Designing a minibinder against the UPF0291 protein TherJR_2372

The binder covers a mostly helical surface of TherJR_2372, a UPF0291 protein from Bacillota, where hydrophobic side chains lie among charged and polar ones. The starting design, 93 residues long, meets this surface with its first two helices and nearby loops. All structures and binding outcomes described here are computed rather than measured.

Target sequence: MIDRDLIDRINYLAWKKKQEGLTAEEAEEQKKLRDIYLRNIRQQVKASLDALKQAQQGQHKNKEHGHGCNCHHCKN

Starting binder sequence: SPDISEIVLDVIDEMLEHILEDFPNYLEIVEEIIQYFIILYAFASSDNLEEAYKKAEKEIKKASKNMPKEARKILIKLLKKLYKKIKKAKKSS

Folding the sequences together gives this model.
């Protein structure tokens, strides 16, 4: 789940840009925060897709890893 | 042939680039909507893929009712793009 403080700052900078424009420092911050947000969401989605892909081996409604011998210390 | 999970990730990247640029005040709603894209992936090998797509479209329209019309059009266009790419990948295997 993405940090609400990150979303709030992204929204503030977008609002400020429309009202009065951004300083060079603020524009650089906006770029950095957007990159952080995108990478964070992509990582979360990838984890969900990986879990679904593993569940396609005949398991459903899996809240926990390890109902097979997977990712822990079992050679899988 | 590209992995269907990579197709989903690329579509979501495209979605978020549009939303971050023009509609960042709706990011929390968009995060909810992303779950319907993930659900469509779960049905990728299923005979029910078309039904899952139609349901996802309906739910996204409901969740996005207070978003600007342009933002909603982007979300619906990208869901359709994902569905078509999944169908194409399914036929190739």
């Amino acid at each position: 789940m993405i940090d609400r403080d990150l979303i709030d700052r992204i929204n503030y900078l977008a609002w400020k840009k429309k009202q009065e424009g951004l300083t060079a420092e603020e524009a650089e911050e906006q770029k950095k925060l957007r990159d952080i947000y995108l990478r964070n969401i992509r990582q979360q989605v990838k984890a969900s897709l990986d879990a679904l892909k593993q569940a396609q081996q005949g398991q459903h409604k899996n809240k926990e890893h390890g109902h097979g011998c997977n990712c822990h210390h079992c050679k899988n | 042939s590209p992995d269907i999970s990579e197709i989903v990730l690329d579509v979501i990247d495209e979605m978020l680039e549009h939303i971050l640029e023009d509609f960042p005040n709706y990011l929390e709603i968009v995060e909810e909507i992303i779950q319907y894209f993930i659900i469509l992936y779960a049905f990728a090998s299923s005979d029910n893929l078309e039904e899952a797509y139609k349901k996802a479209e309906k739910e996204i329209k409901k969740a996005s009712k207070n978003m600007p019309k342009e933002a909603r059009k982007i979300l619906i266009k990208l869901l359709k793009k994902l569905y078509k790419k999944i169908k194409k990948a399914k036929k190739s295997s």

Each step makes substitutions in the current lead, initially the starting design, and compares the result with it.

1. The D3E/E6K/E31V/I38V variant shows greatly reduced predicted binding. Binder positions 3 and 6 lose their salt bridges to target K53 and R42, respectively. In helix 2, valine at 31 cannot keep the hydrogen bond to target Y37, and valine at 38 only grazes target V45 and L49. These losses probably add up.

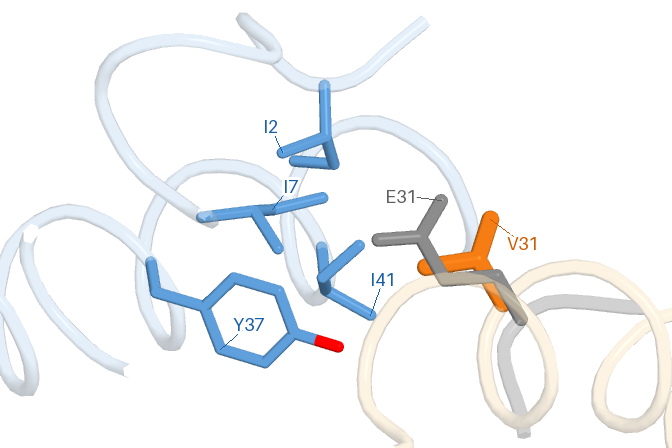
E31V near target I2, Y37 and I41, with the old side chain gray, the new one orange and target residues blue. Throughout, dashed lines are the polar contacts of just the one model drawn; only those that persist from model to model count as bonds in the text.

2. The I12A/L27F form is predicted to grip the target far less tightly. Alanine at 12, in helix 1, no longer reaches target V45, while phenylalanine at 27, in helix 2, trades target Y37 for I10. Binder N25 also loses its backbone hydrogen bond to target N11, suggesting that the larger ring disturbs the nearby loop.

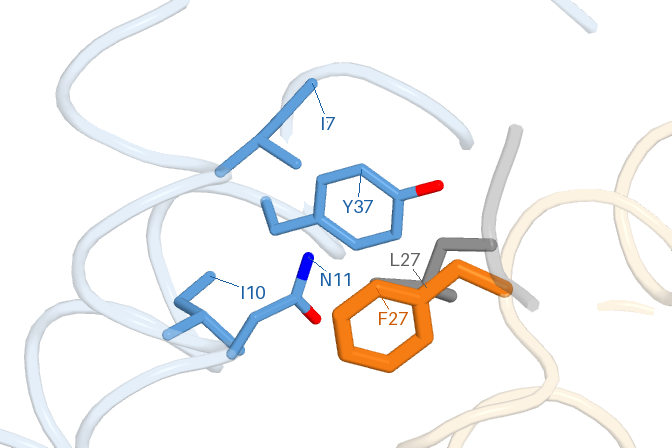
L27F beside target I10, N11 and Y37.

3. Compared with the current lead, the binder carrying S5Q/D13E shows a predicted gain in affinity. Glutamine at 5 still rests on target L49 and adds hydrogen bonds to target K46 and D50, which its longer side chain can reach. Glutamate at 13 keeps the salt bridge to target R42. The new bonds may explain the gain, and this variant becomes the current lead.

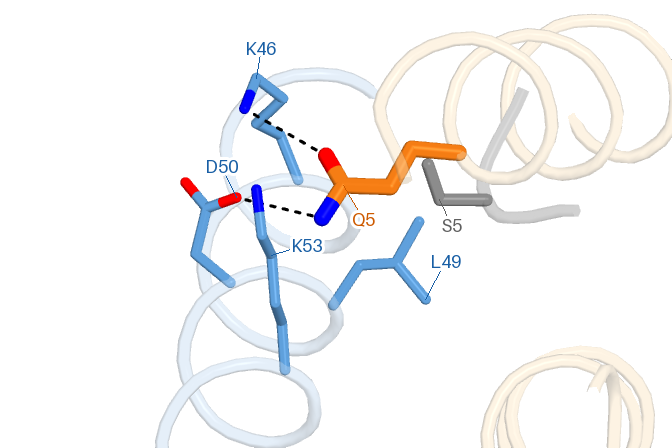
S5Q among target K46, L49, D50 and K53.

4. For D10H/E13N/L16V/E31M, the computed outcome is negative for binding. Positions 10 and 13 in helix 1 give up their acidic groups and their salt bridges to target R42, a plausible cost. Valine at 16 loses target I41. Methionine at 31 lies against target I41 and Q44 but forms no hydrogen bond to Y37.

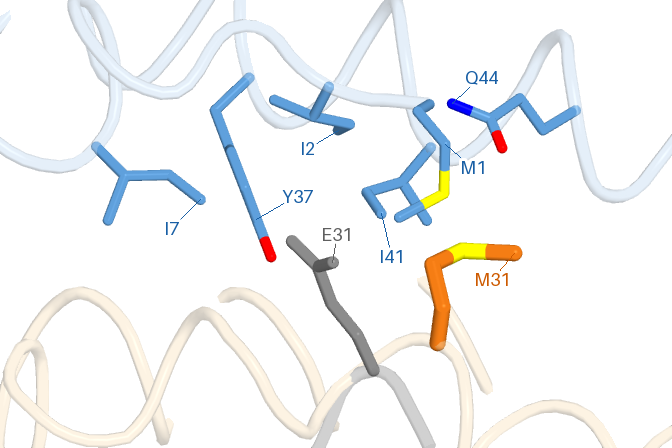
E31M near target Y37, I41 and Q44.

5. The E17L/L20A variant shows sharply reduced binding in the prediction. Position 17 touches target L38 as before. Binder L20, however, had nestled among target I10, R34, Y37 and L38, and alanine retains only R34, without the backbone hydrogen bond. Underfilling this largely hydrophobic site is the likelier cause.

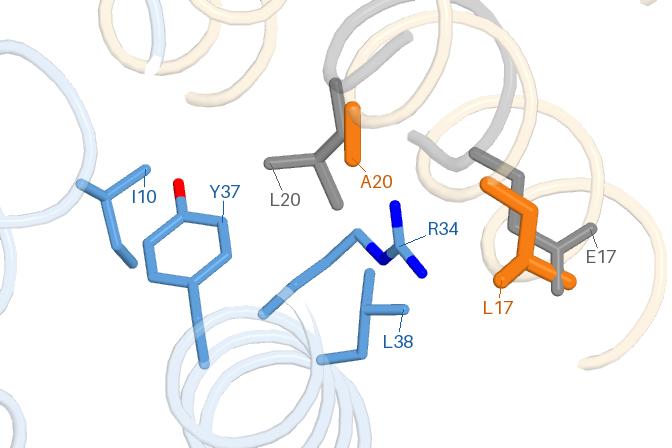
L20A and E17L with target I10, R34, Y37 and L38.

6. The E13I/E21I/P24L/A42V form has a much weaker modelled grip. The isoleucines sacrifice salt bridges to target R42 and R34. Leucine at loop position 24 adds contact with target I10, and valine at 42 exchanges a backbone hydrogen bond to target Q56 for packing on L52. The added hydrophobic contact apparently cannot replace the charge pairing.

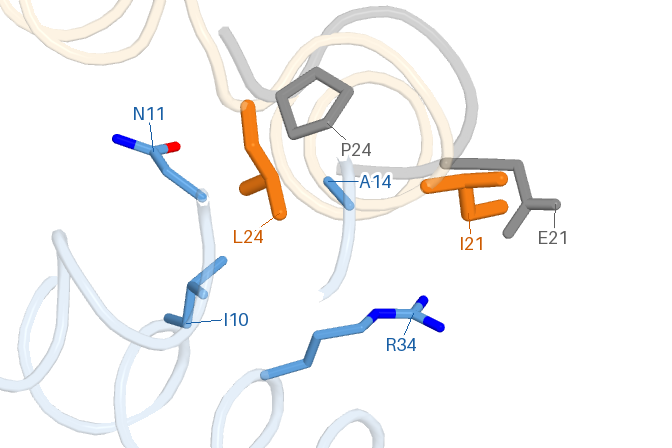
P24L and E21I near target I10, A14 and R34.

7. Relative to the current lead, V8S/L20I/I34T/A42N brings a large predicted loss of affinity. The small polar residues at 8 and 34 largely withdraw from target L49 and I41, respectively. Isoleucine at 20 loses target L38 and the backbone hydrogen bond to R34, perhaps because it branches nearer the backbone. An extra hydrogen bond from binder N42 to target Q56 does not rescue the variant.

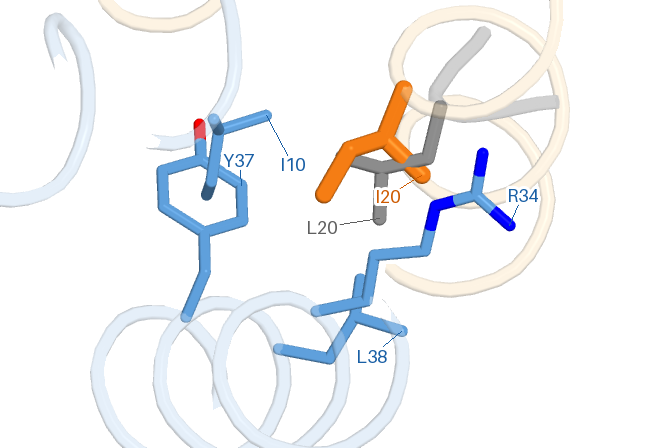
L20I among target I10, R34, Y37 and L38.

8. With L27W/E31L, the computed result is strongly negative for binding. Tryptophan at 27 keeps target Y37 and adds I7, but the binder loop's hydrogen bond to target N11 disappears, as in step 2. Leucine at 31 retains only target I41, losing I2 and the hydrogen bond to Y37. Either substitution could be responsible.

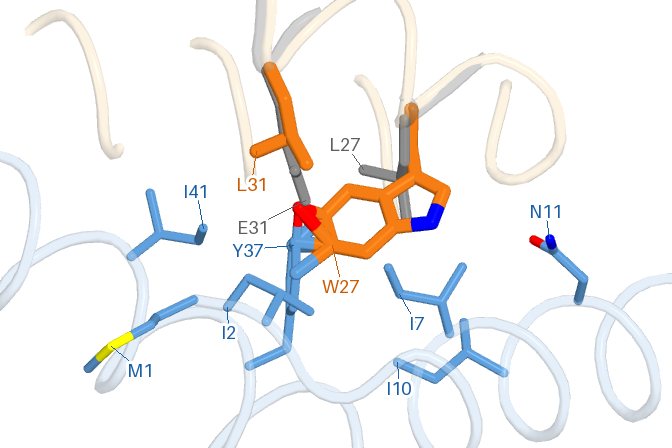
E31L and L27W near target I2, I7, Y37 and I41.

9. The Q5W/L9D variant shows much poorer predicted binding. Tryptophan at 5 lies on target K46 and L49 and still bonds to D50. Binder L9 had packed against target R42, V45, K46 and L49, whereas aspartate only pairs with R42, and binder E6 and D10 lose their own bridges to that arginine. A charge seems ill suited to this greasy patch.

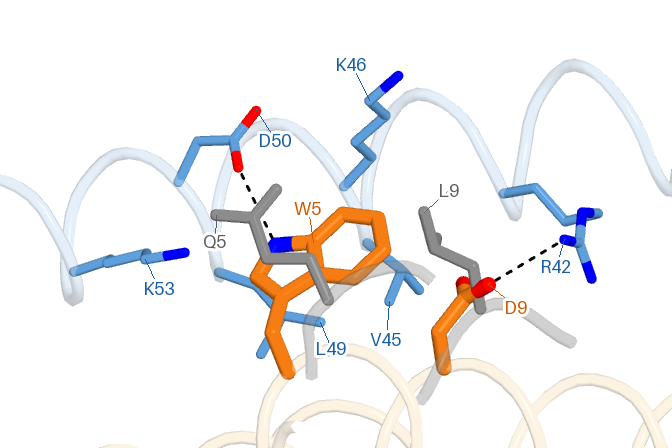
Q5W and L9D with target R42, V45, K46, L49 and D50.

10. The L20N/E31P form is expected to hold the target far less tightly. Polar asparagine at 20 keeps only target L38 of leucine's partners. Proline at 31 touches target I41 but cannot hydrogen-bond to Y37, and it may also distort helix 2.

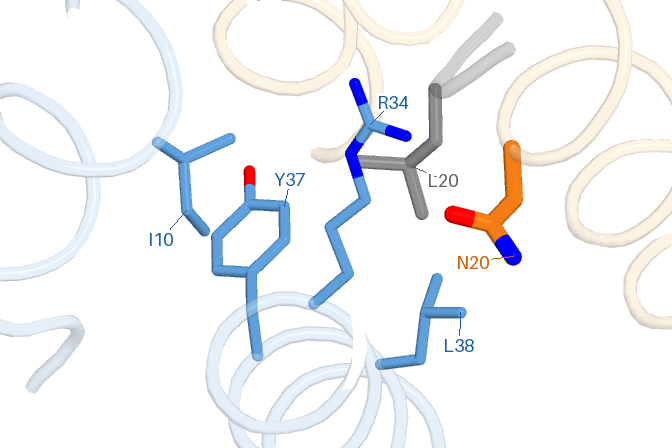
L20N beside target I10, R34, Y37 and L38.

11. Against the current lead, the binder carrying Q5E/L20M/Q35N/I38L shows a predicted loss of affinity. Glutamate at 5 forms a salt bridge with target K46 but sits close to the like-charged D50, which may offset it. Methionine at 20 loses target I10 and the backbone hydrogen bond to R34, and leucine at 38 loses target V45. Position 35 makes no lasting contact either way.

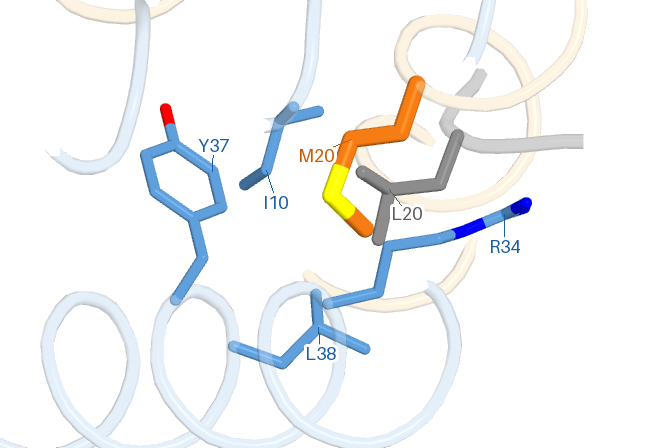
L20M among target I10, R34, Y37 and L38.

12. For E17K/N25E/D47P/K88I, the computed outcome is positive for binding. Lysine at 17 still touches target L38, glutamate at 25 preserves the loop's backbone hydrogen bond to target N11, and positions 47 and 88 make no steady contact. The contacts therefore do not explain the gain. All four substitutions pass into the current lead.

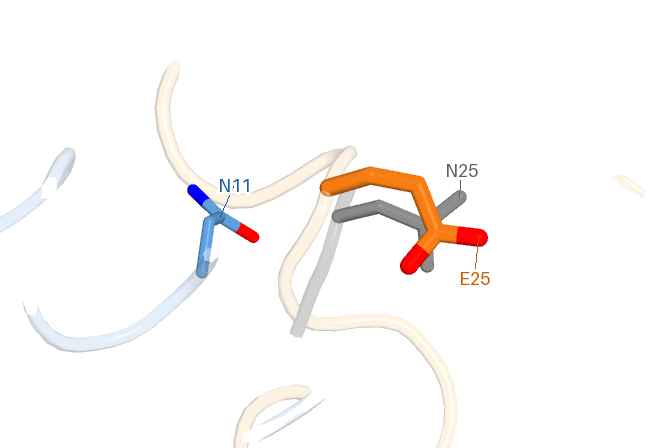
N25E next to target N11.

13. The K87L/S93N variant shows essentially unchanged predicted binding. Position 87, in helix 4, and position 93, at the end of the chain, have no stable contact with the target before or after. Neither substitution is kept.

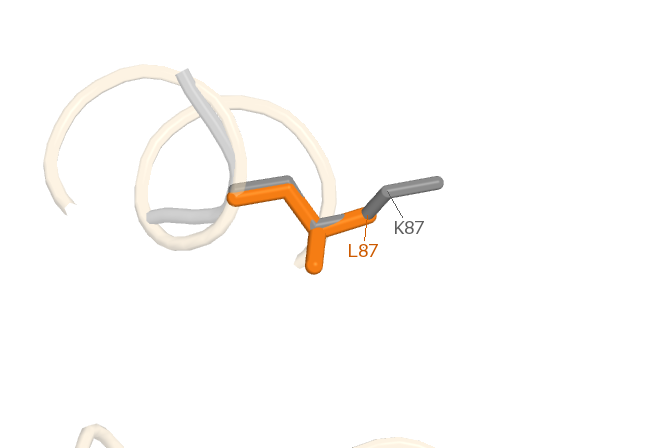
K87L, with no target residue close enough to be drawn.

14. The Q5M/E28M/S45E/K90R form is predicted to grip about as tightly as the current lead and is not adopted. Methionine at 5 replaces the hydrogen bonds to target K46 and D50 with packing on D50, while keeping L49, so those bonds appear dispensable here. Methionine at 28 only brushes target R4 and I7, and positions 45 and 90 remain off the interface.

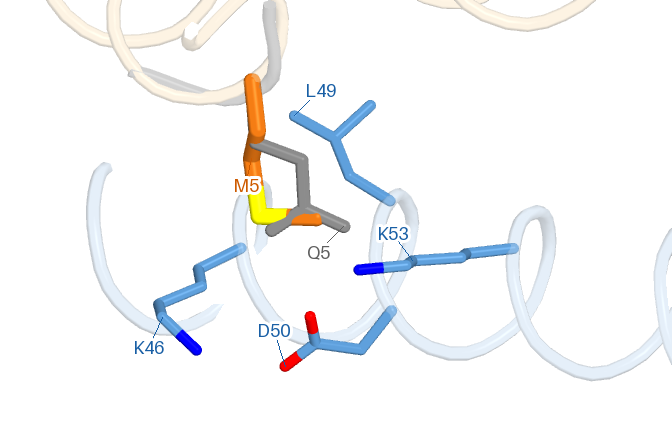
Q5M near target K46, L49 and D50.

15. Compared with the current lead, D10Y/L20Y/E25K/Y41K gives a steep predicted drop in affinity. Position 10 loses its salt bridge to target R42, and lysine at 41 loses target L52. Tyrosine at 20 reaches target L33 and bonds to the backbone of Q30 and R34, but leaves L38. Position 25 keeps its bond to target N11. The new contacts seem not to repay the losses.

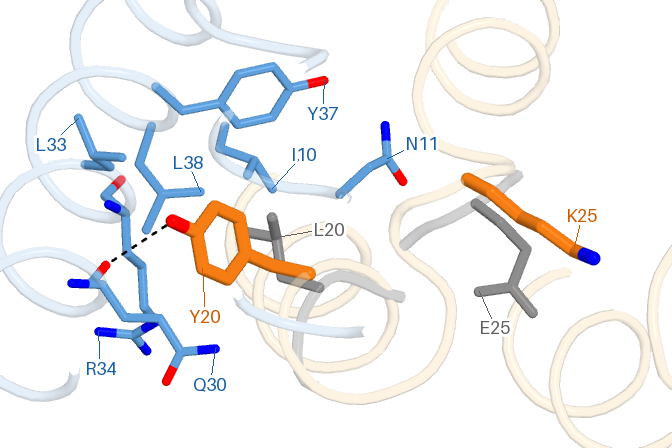
L20Y and E25K with target N11, Q30, L33, R34, Y37 and L38.

16. With Q5L/P24Q, the computed result is negative for binding. Leucine at 5 keeps only target L49. Glutamine at 24 still touches target A14, but binder L20 loses target I10 and binder E25 loses its bond to target N11. Since step 14 tolerates the loss of the hydrogen bonds at 5, a loop loosened by removing proline may share the cost.

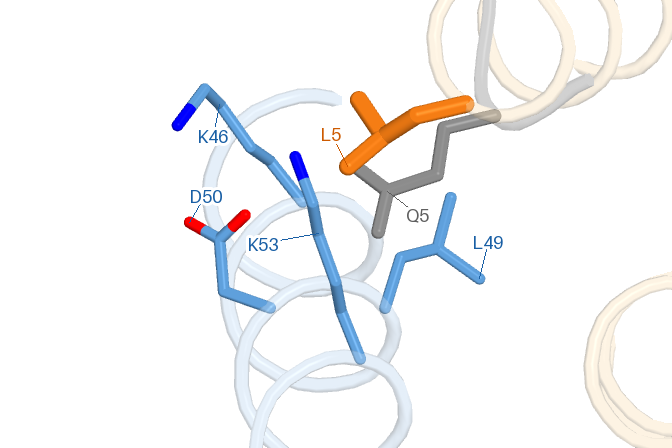
Q5L beside target K46, L49 and D50.

17. The E13D/L16I variant shows about the same predicted binding, and the current lead stays. Aspartate at 13 maintains the salt bridge to target R42, suggesting that charge matters more than length here. Isoleucine at 16 keeps target Y37 and L38 and gives up I41 without evident penalty.

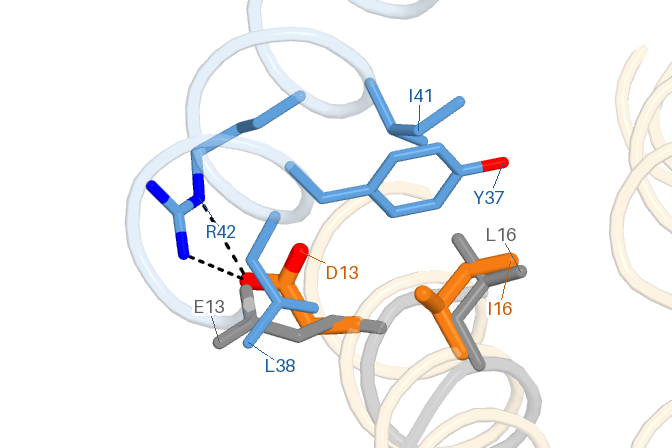
L16I and E13D with target Y37, L38, I41 and R42.

18. The L20F/L27R/E28Y/I34Y form is modelled to grip much less tightly. Phenylalanine at 20 loses target L38 and the backbone hydrogen bond to R34, and tyrosine at 28 makes no steady contact. Arginine at 27 gains a hydrogen bond to target N11, and tyrosine at 34 packs on target I41 and V45 and bonds to Q44. These gains leave the size of the loss unexplained, though bulkier side chains may crowd the interface.

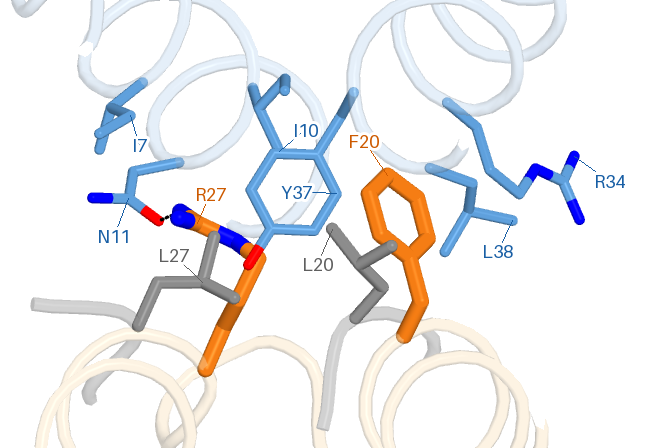
L20F and L27R near target N11, R34, Y37 and L38.

The best design overall comes from step 12 and carries S5Q/D13E/E17K/N25E/D47P/K88I. It is predicted to bind better than the starting design, with a confidently modelled interface.

Final binder sequence: SPDIQEIVLDVIEEMLKHILEDFPEYLEIVEEIIQYFIILYAFASSPNLEEAYKKAEKEIKKASKNMPKEARKILIKLLKKLYKKIKIAKKSS

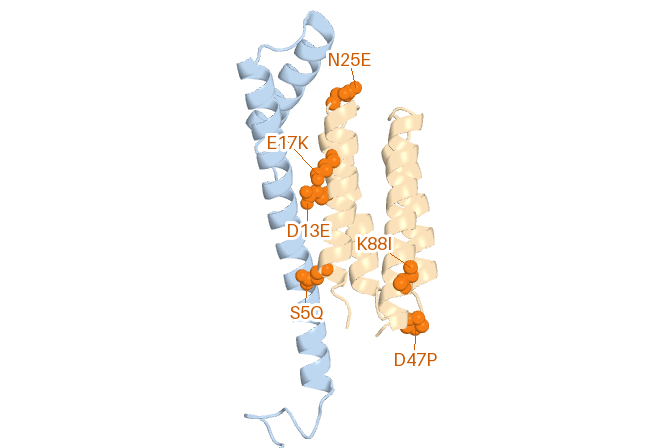
The final complex, with the target pale blue, the binder pale orange and side chains that differ from the start shown as orange spheres.

The predictions favor hydrophobic side chains along the target's nonpolar stripe: binder V8, L9, I12, I38 and Y41 over target V45, L49 and L52, and leucine or isoleucine at 16 against target Y37 and L38. Leucine is favored at 20, since every variant replacing it fares worse, although always alongside other substitutions.

Around this stripe, they favor acids at binder 6, 10 and 13 for target R42 and at 21 for target R34. Binder E31 supplies a hydrogen bond to target Y37 that none of its nonpolar replacements keeps. Glutamine or methionine suits position 5, and P24 with L27 appears to support the loop's bond to target N11. The changes to avoid, on these predictions, are shrinking or charging the hydrophobic residues, removing the acids that face the arginines, and putting bulky side chains at 20 or 27.